# Designing a minibinder for a Campylobacter CDC27 family protein

Target, a CDC27 family protein from Campylobacter: MKVDKNSLEEKFYASNDILYSLKLAQNAYDNRRYDEAIKWALISNEIDKDSAKSWIIFAKANYKKGNKQDALIALENFNSRVSNPEVIATIKQMKNGDLR

Starting binder: MSKFMSEEEKKRERLLSDLKLLRVLLRAYISIARRHRAEEESGSEEESEITEDDLEPLYRIILRMFFRVLRRSV

Predicted starting complex, target first:
Amino acid sequence: MKVDKNSLEEKFYASNDILYSLKLAQNAYDNRRYDEAIKWALISNEIDKDSAKSWIIFAKANYKKGNKQDALIALENFNSRVSNPEVIATIKQMKNGDLR
Amino acid sequence: MSKFMSEEEKKRERLLSDLKLLRVLLRAYISIARRHRAEEESGSEEESEITEDDLEPLYRIILRMFFRVLRRSV
């Protein structure tokens, strides 16, 4: 059988727990499914609007789609509300061309 | 010259940042929805990252964010 993406979705819909929606976002990103990563990142942000991880995945997926300025806008908007070392590092990586 | 921002300038800058974010969110949604429609018309839906059932929740998330910002901007 394939990777247990469907199992994670079932767990998410049973619980509405951001743990599962963030795992789904990260899995989609790692497998280069950037639209799906954006979906799960936005769902995660709805659950916790101050989730740094949700905004990082959203921005990185947009960056990989060629939308670097949109990615920076999103992270700088978050950074203006909440200082977060991982967000700051991601912004620097995007500006330097070092993003993985 | 060195500048110290007033409280009103900070609020205006924050609103502008929020409006830029809303534009980013809308652009992301439209791109996803247009890709899905193109895949549907070409018959390649089985390989799609996004299904028709995904679009409604995303639309509602974007709407809630729009209303939040619009309340602050009025």

All structures and binding effects here are computed, not measured, and may be mistaken.

## Trial 1

Problem: The baseline, or best design so far, is the starting binder. Its R14 has no lasting target contact, while L58 rests against target K39. What does R14K+L58E do?

Solution: Predicted binding is sharply reduced. K14 stays unengaged and E58 meets target K39 without a salt bridge, while binder L25 loses target W55 and F58. Putting a charge in leucine's place may unsettle the hydrophobic interface, though neither replacement is tested alone.

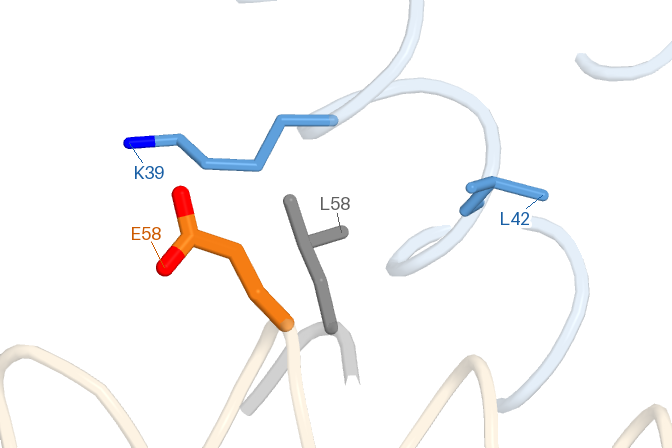
L58E beside target K39 and L42, with the old side chain gray, the new one orange and target residues blue. These views use one predicted model apiece and draw its polar contacts as dashes; some don't hold up in repeat predictions, and the text doesn't count them.

## Trial 2

Problem: Binder V24 touches target F58, D70 and I73. The binder's loop residue E49 touches target R33 and D35 and hydrogen-bonds to the backbone of target Y34, D35 and E36. How does V24A+E49K fare?

Solution: It comes out behind in the prediction. A24 reaches only target D70, and K49 has just a backbone hydrogen bond to target K39. Alanine is probably too small, and lysine cannot accept hydrogen bonds as glutamate does.

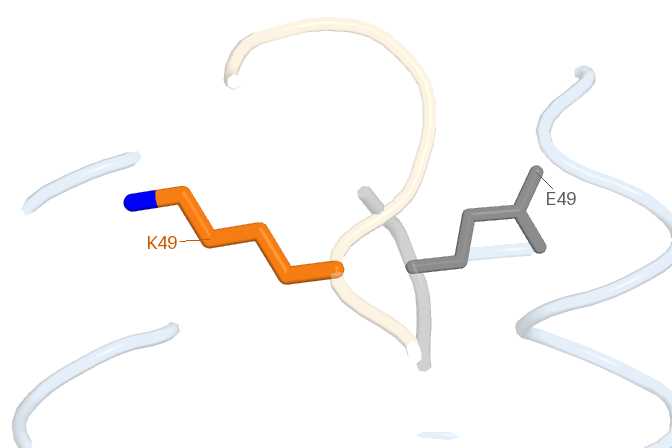
E49K, with the old binder laid onto the new pose.

## Trial 3

Problem: Binder R35 and R64 form salt bridges with target D35 and E46, respectively. What follows from R35Y+R64Q?

Solution: The pair is predicted to destabilize the complex greatly. The binder shifts, Y35 leans on target D35, and Q64 only grazes target E46. Neutral side chains cannot form those salt bridges, a likely cause.

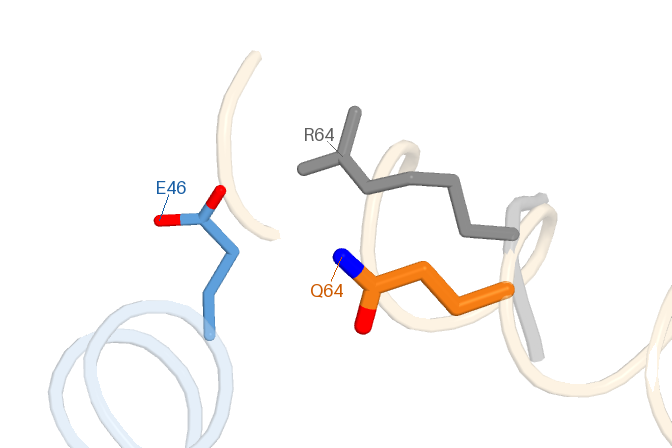
R64Q near target E46, with the old binder laid onto the new pose.

## Trial 4

Problem: Binder R14 has no steady partner, and I50 lies against target D35 and K39. Does R14Q+I50V change anything?

Solution: Predicted binding is essentially unchanged, so the baseline stays. Q14 gains a hydrogen bond to target S80, and V50 keeps both of isoleucine's contacts. Valine seems large enough here, and the added bond brings no evident net gain.

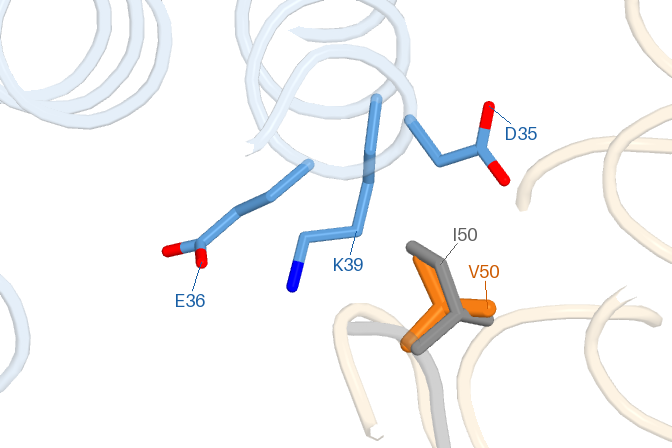
I50V beside target D35, E36 and K39.

## Trial 5

Problem: Binder V24 sits against target F58, D70 and I73, while E49 grips the backbone of target Y34 through E36. What about V24N+E49Q?

Solution: This variant is predicted to bind far worse. The model cannot place it reliably, so its contacts are unknown. Polar asparagine may suit the hydrophobic patch poorly, and glutamine may hold the backbone less well than a carboxylate.

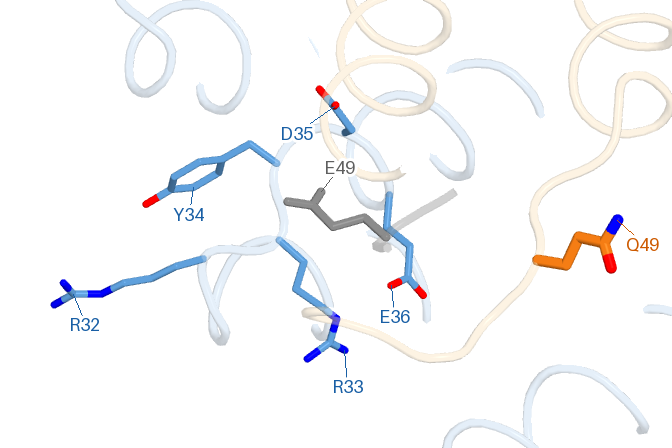
E49Q near target R33 through E36, with the variant laid onto the baseline's pose.

## Trial 6

Problem: Binder L58 touches target K39, and R64 pairs with target E46. Where does L58V+R64D land?

Solution: Behind the baseline in the prediction. In a shifted pose, V58 touches target L42 and D64 forms a salt bridge with target K49. The new pairing may not make up for the lost bridge and rearranged packing.

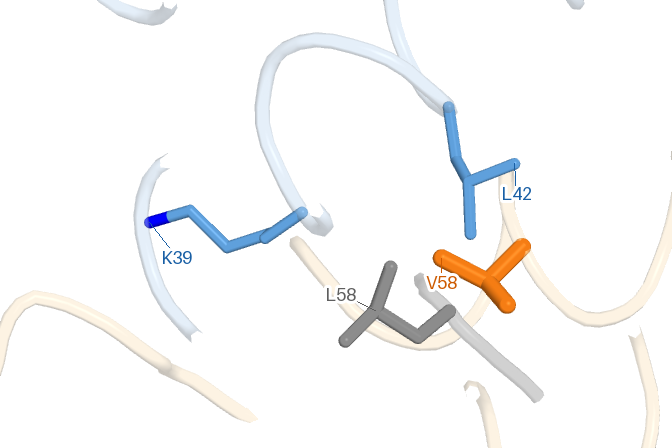
L58V beside target K39 and L42.

## Trial 7

Problem: Binder L25 nestles against target W55 and F58, and I50 against target D35 and K39. What is the effect of L25W+I50K?

Solution: Predicted binding is reduced. W25 reaches the same aromatic rings and no new partner. K50 has no lasting contact, and binder E49 loses target R33. Lysine may loosen the loop, though tryptophan's bulk could also cost something.

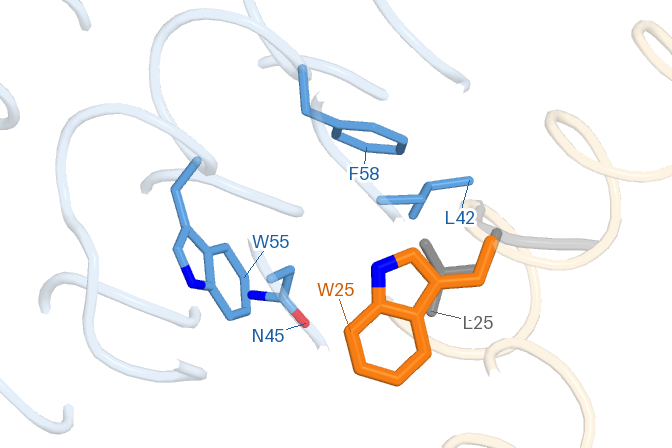
L25W among target L42, N45, W55 and F58.

## Trial 8

Problem: Binder R27 forms a salt bridge with target D70, while I61 touches target L42, I43 and E46. How does R27F+I61F compare?

Solution: It is predicted to destabilize the complex. F27 finds no partner, and binder R23 takes over target D70 as the pose moves. F61 touches target L42, N45, E46 and W55 but leaves I43. Lost charge and added bulk could each displace the helices.

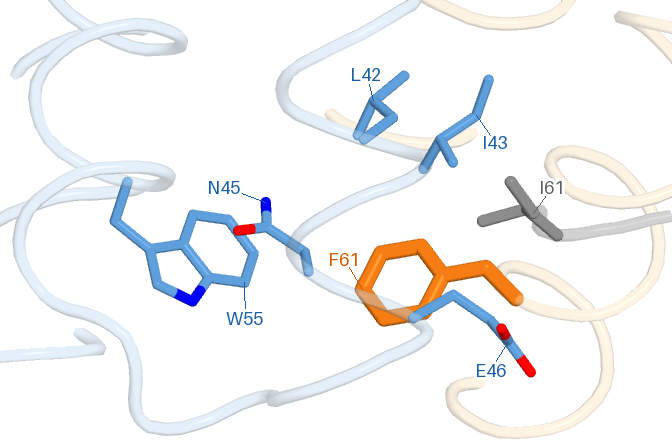
I61F among target L42, I43, N45, E46 and W55.

## Trial 9

Problem: Binder R27 pairs with target D70, and E49 bonds to the backbone of target Y34 through E36. What happens with R27E+E49Q?

Solution: The prediction puts it behind. E27 sits near the like-charged target D70, and Q49 merely brushes target K39. The binder moves and its R23 again picks up target D70, but apparently cannot offset the repulsion and lost backbone bonds.

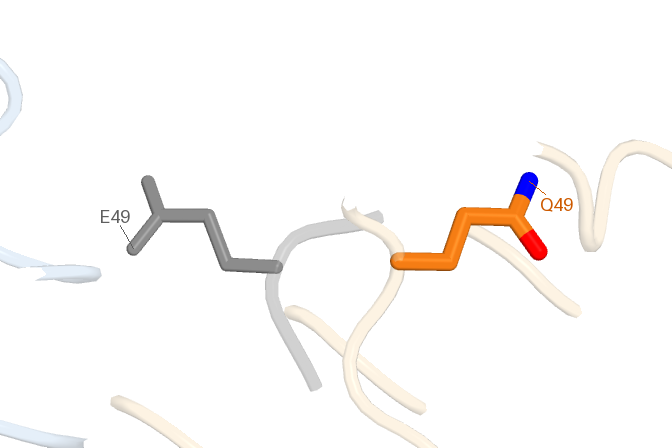
E49Q, with the old binder laid onto the new pose.

## Trial 10

Problem: Binder L58 contacts target K39, and I62 contacts target L42. What comes of L58F+I62L?

Solution: The variant is predicted to bind worse. F58 spans target K39 and L42, but L62 loses steady contact and binder I61 leaves target I43. Side-chain shape probably matters here, beyond hydrophobicity alone.

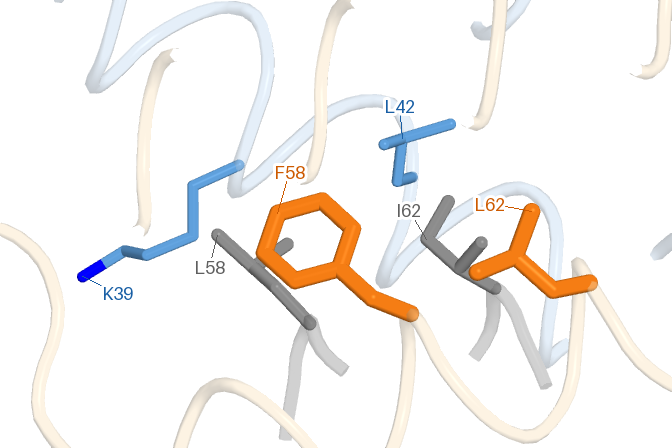
L58F+I62L beside target K39 and L42.

## Trial 11

Problem: Binder R14 has no regular contact, while L25 lies against target W55 and F58. How does R14L+L25D turn out?

Solution: Predicted binding is greatly reduced, and no dependable pose emerges. Burying aspartate against aromatic rings is a plausible cause, since it must shed water without gaining a countercharge. A contribution from R14L cannot be excluded.

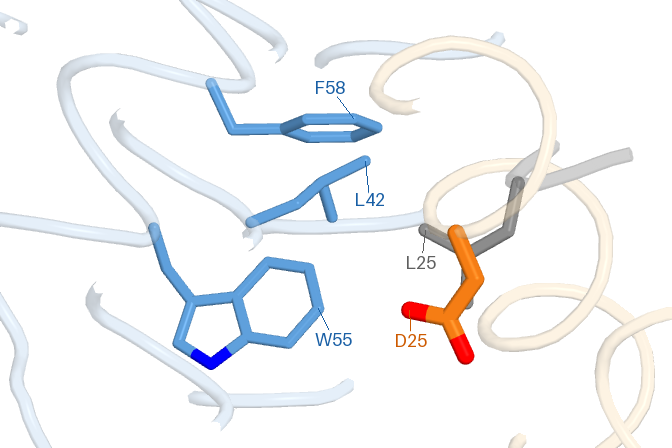
L25D near target L42, W55 and F58, with the variant laid onto the baseline's pose.

## Trial 12

Problem: Binder D18 hydrogen-bonds to target N77, and I61 touches target L42, I43 and E46. What does D18L+I61V do?

Solution: It comes out behind in the prediction. L18 hardly reaches target N77, V61 loses target I43, and the pose moves, breaking binder S17's backbone bond to target N77. Leucine's side chain cannot hydrogen-bond and valine has less reach, so both may contribute.

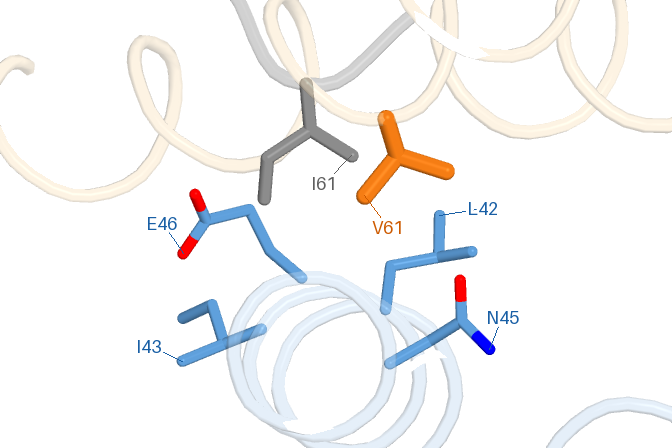
I61V near target L42, I43, N45 and E46.

## Trial 13

Problem: Binder L21 fits among target W55, A74 and N77, while I50 touches target D35 and K39. What should we expect from L21W+I50N?

Solution: The pair is predicted to destabilize the complex severely, leaving the binder's placement uncertain. Tryptophan may overfill its site, and asparagine may lose the loop's nonpolar packing, but no reliable contacts are available to check either idea.

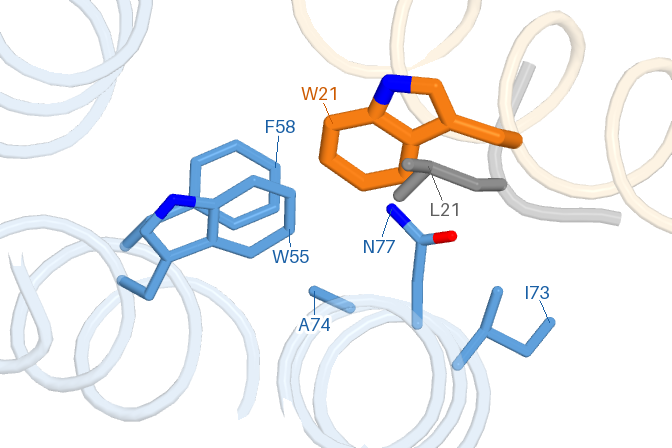
L21W among target W55, F58, I73, A74 and N77.

## Trial 14

Problem: Binder D54 forms a salt bridge with target K39, and P57 has no lasting contact. How does D54E+P57L fare?

Solution: Predicted binding is improved, and both replacements enter the baseline. E54 keeps the salt bridge, while L57 adds contact with target I43. Leucine may help by covering that hydrophobic side chain and suiting the helix better than proline. Glutamate's longer reach could also help.

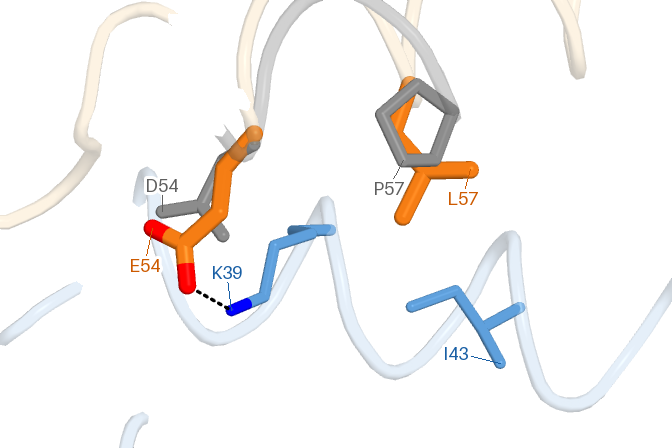
D54E+P57L beside target K39 and I43.

## Trial 15

Problem: Binder L57 now touches target I43, and R64 pairs with target E46. What follows from L57W+R64K?

Solution: The variant is predicted to bind worse than the new baseline. W57 reaches target F12 and Y13 as well as I43, and K64 keeps the bridge. However, binder E49 loses its bond to target Y34's backbone, and binder I62 leaves target L42. The local contacts do not explain the decline, though these other losses might.

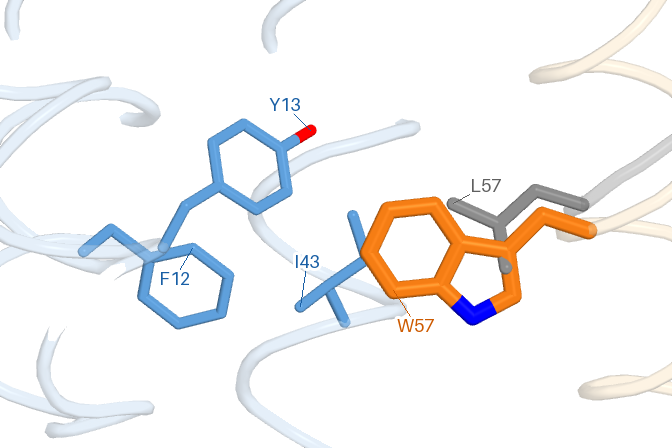
L57W beside target F12, Y13 and I43.

## Trial 16

Problem: Binder L21 contacts target W55, A74 and N77, and I50 contacts target D35 and K39. Where does L21V+I50V land?

Solution: It comes out ahead in the prediction and becomes the baseline. V21 keeps target W55 and N77, and V50 keeps target D35. Contacts are lost, including binder S17's backbone bond to target N77, so they do not explain the gain. The neutral result with I50V in trial 4 hints that L21V helps, perhaps by easing crowding, but neither replacement is isolated.

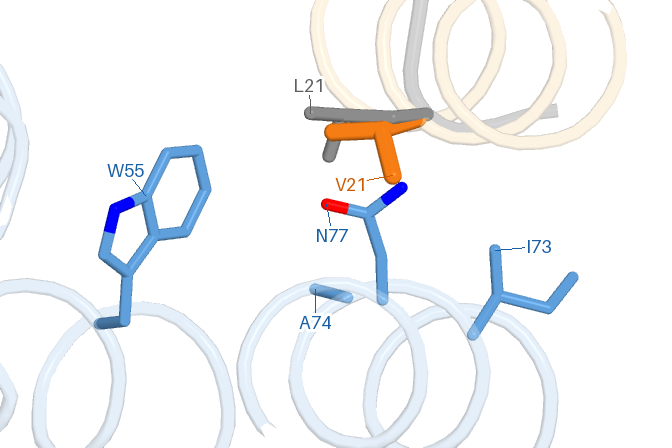
L21V among target W55, I73, A74 and N77.

## What the target wants

The best design overall carries L21V+I50V+D54E+P57L. It is predicted to bind better than the starting binder, with a confidently modelled interface.

Final binder: MSKFMSEEEKKRERLLSDLKVLRVLLRAYISIARRHRAEEESGSEEESEVTEDELELLYRIILRMFFRVLRRSV

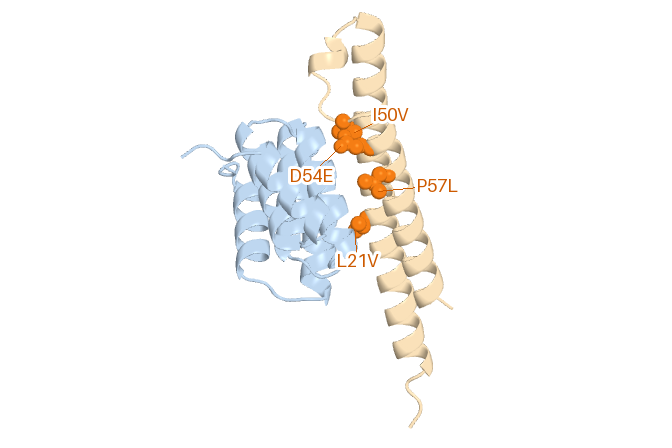
The final complex, with the target pale blue, the binder pale orange and side chains that differ from the start as orange spheres.

The predictions favor modestly sized hydrophobic side chains on both binder helices. On the first, V21, V24, L25 and A28 cover the patch around target W55, F58 and I73. On the second, L57, L58 and I61 cover target K39, L42 and I43.

Around this core, they favor complementary charges: binder R27 with target D70, R35 with target D35, E54 with target K39, and R64 with target E46. Binder S17 and D18 supply hydrogen bonds to target N77. The binder's loop appears to need glutamate at 49 to hold the backbone of target Y34 through E36, with a small branched side chain at 50.

The predictions argue against polar or charged side chains in the binder's hydrophobic positions, against removing its salt bridges, and against large aromatics at binder positions 21, 25, 57, 58 and 61. Because every trial pairs two replacements, these preferences remain inferences.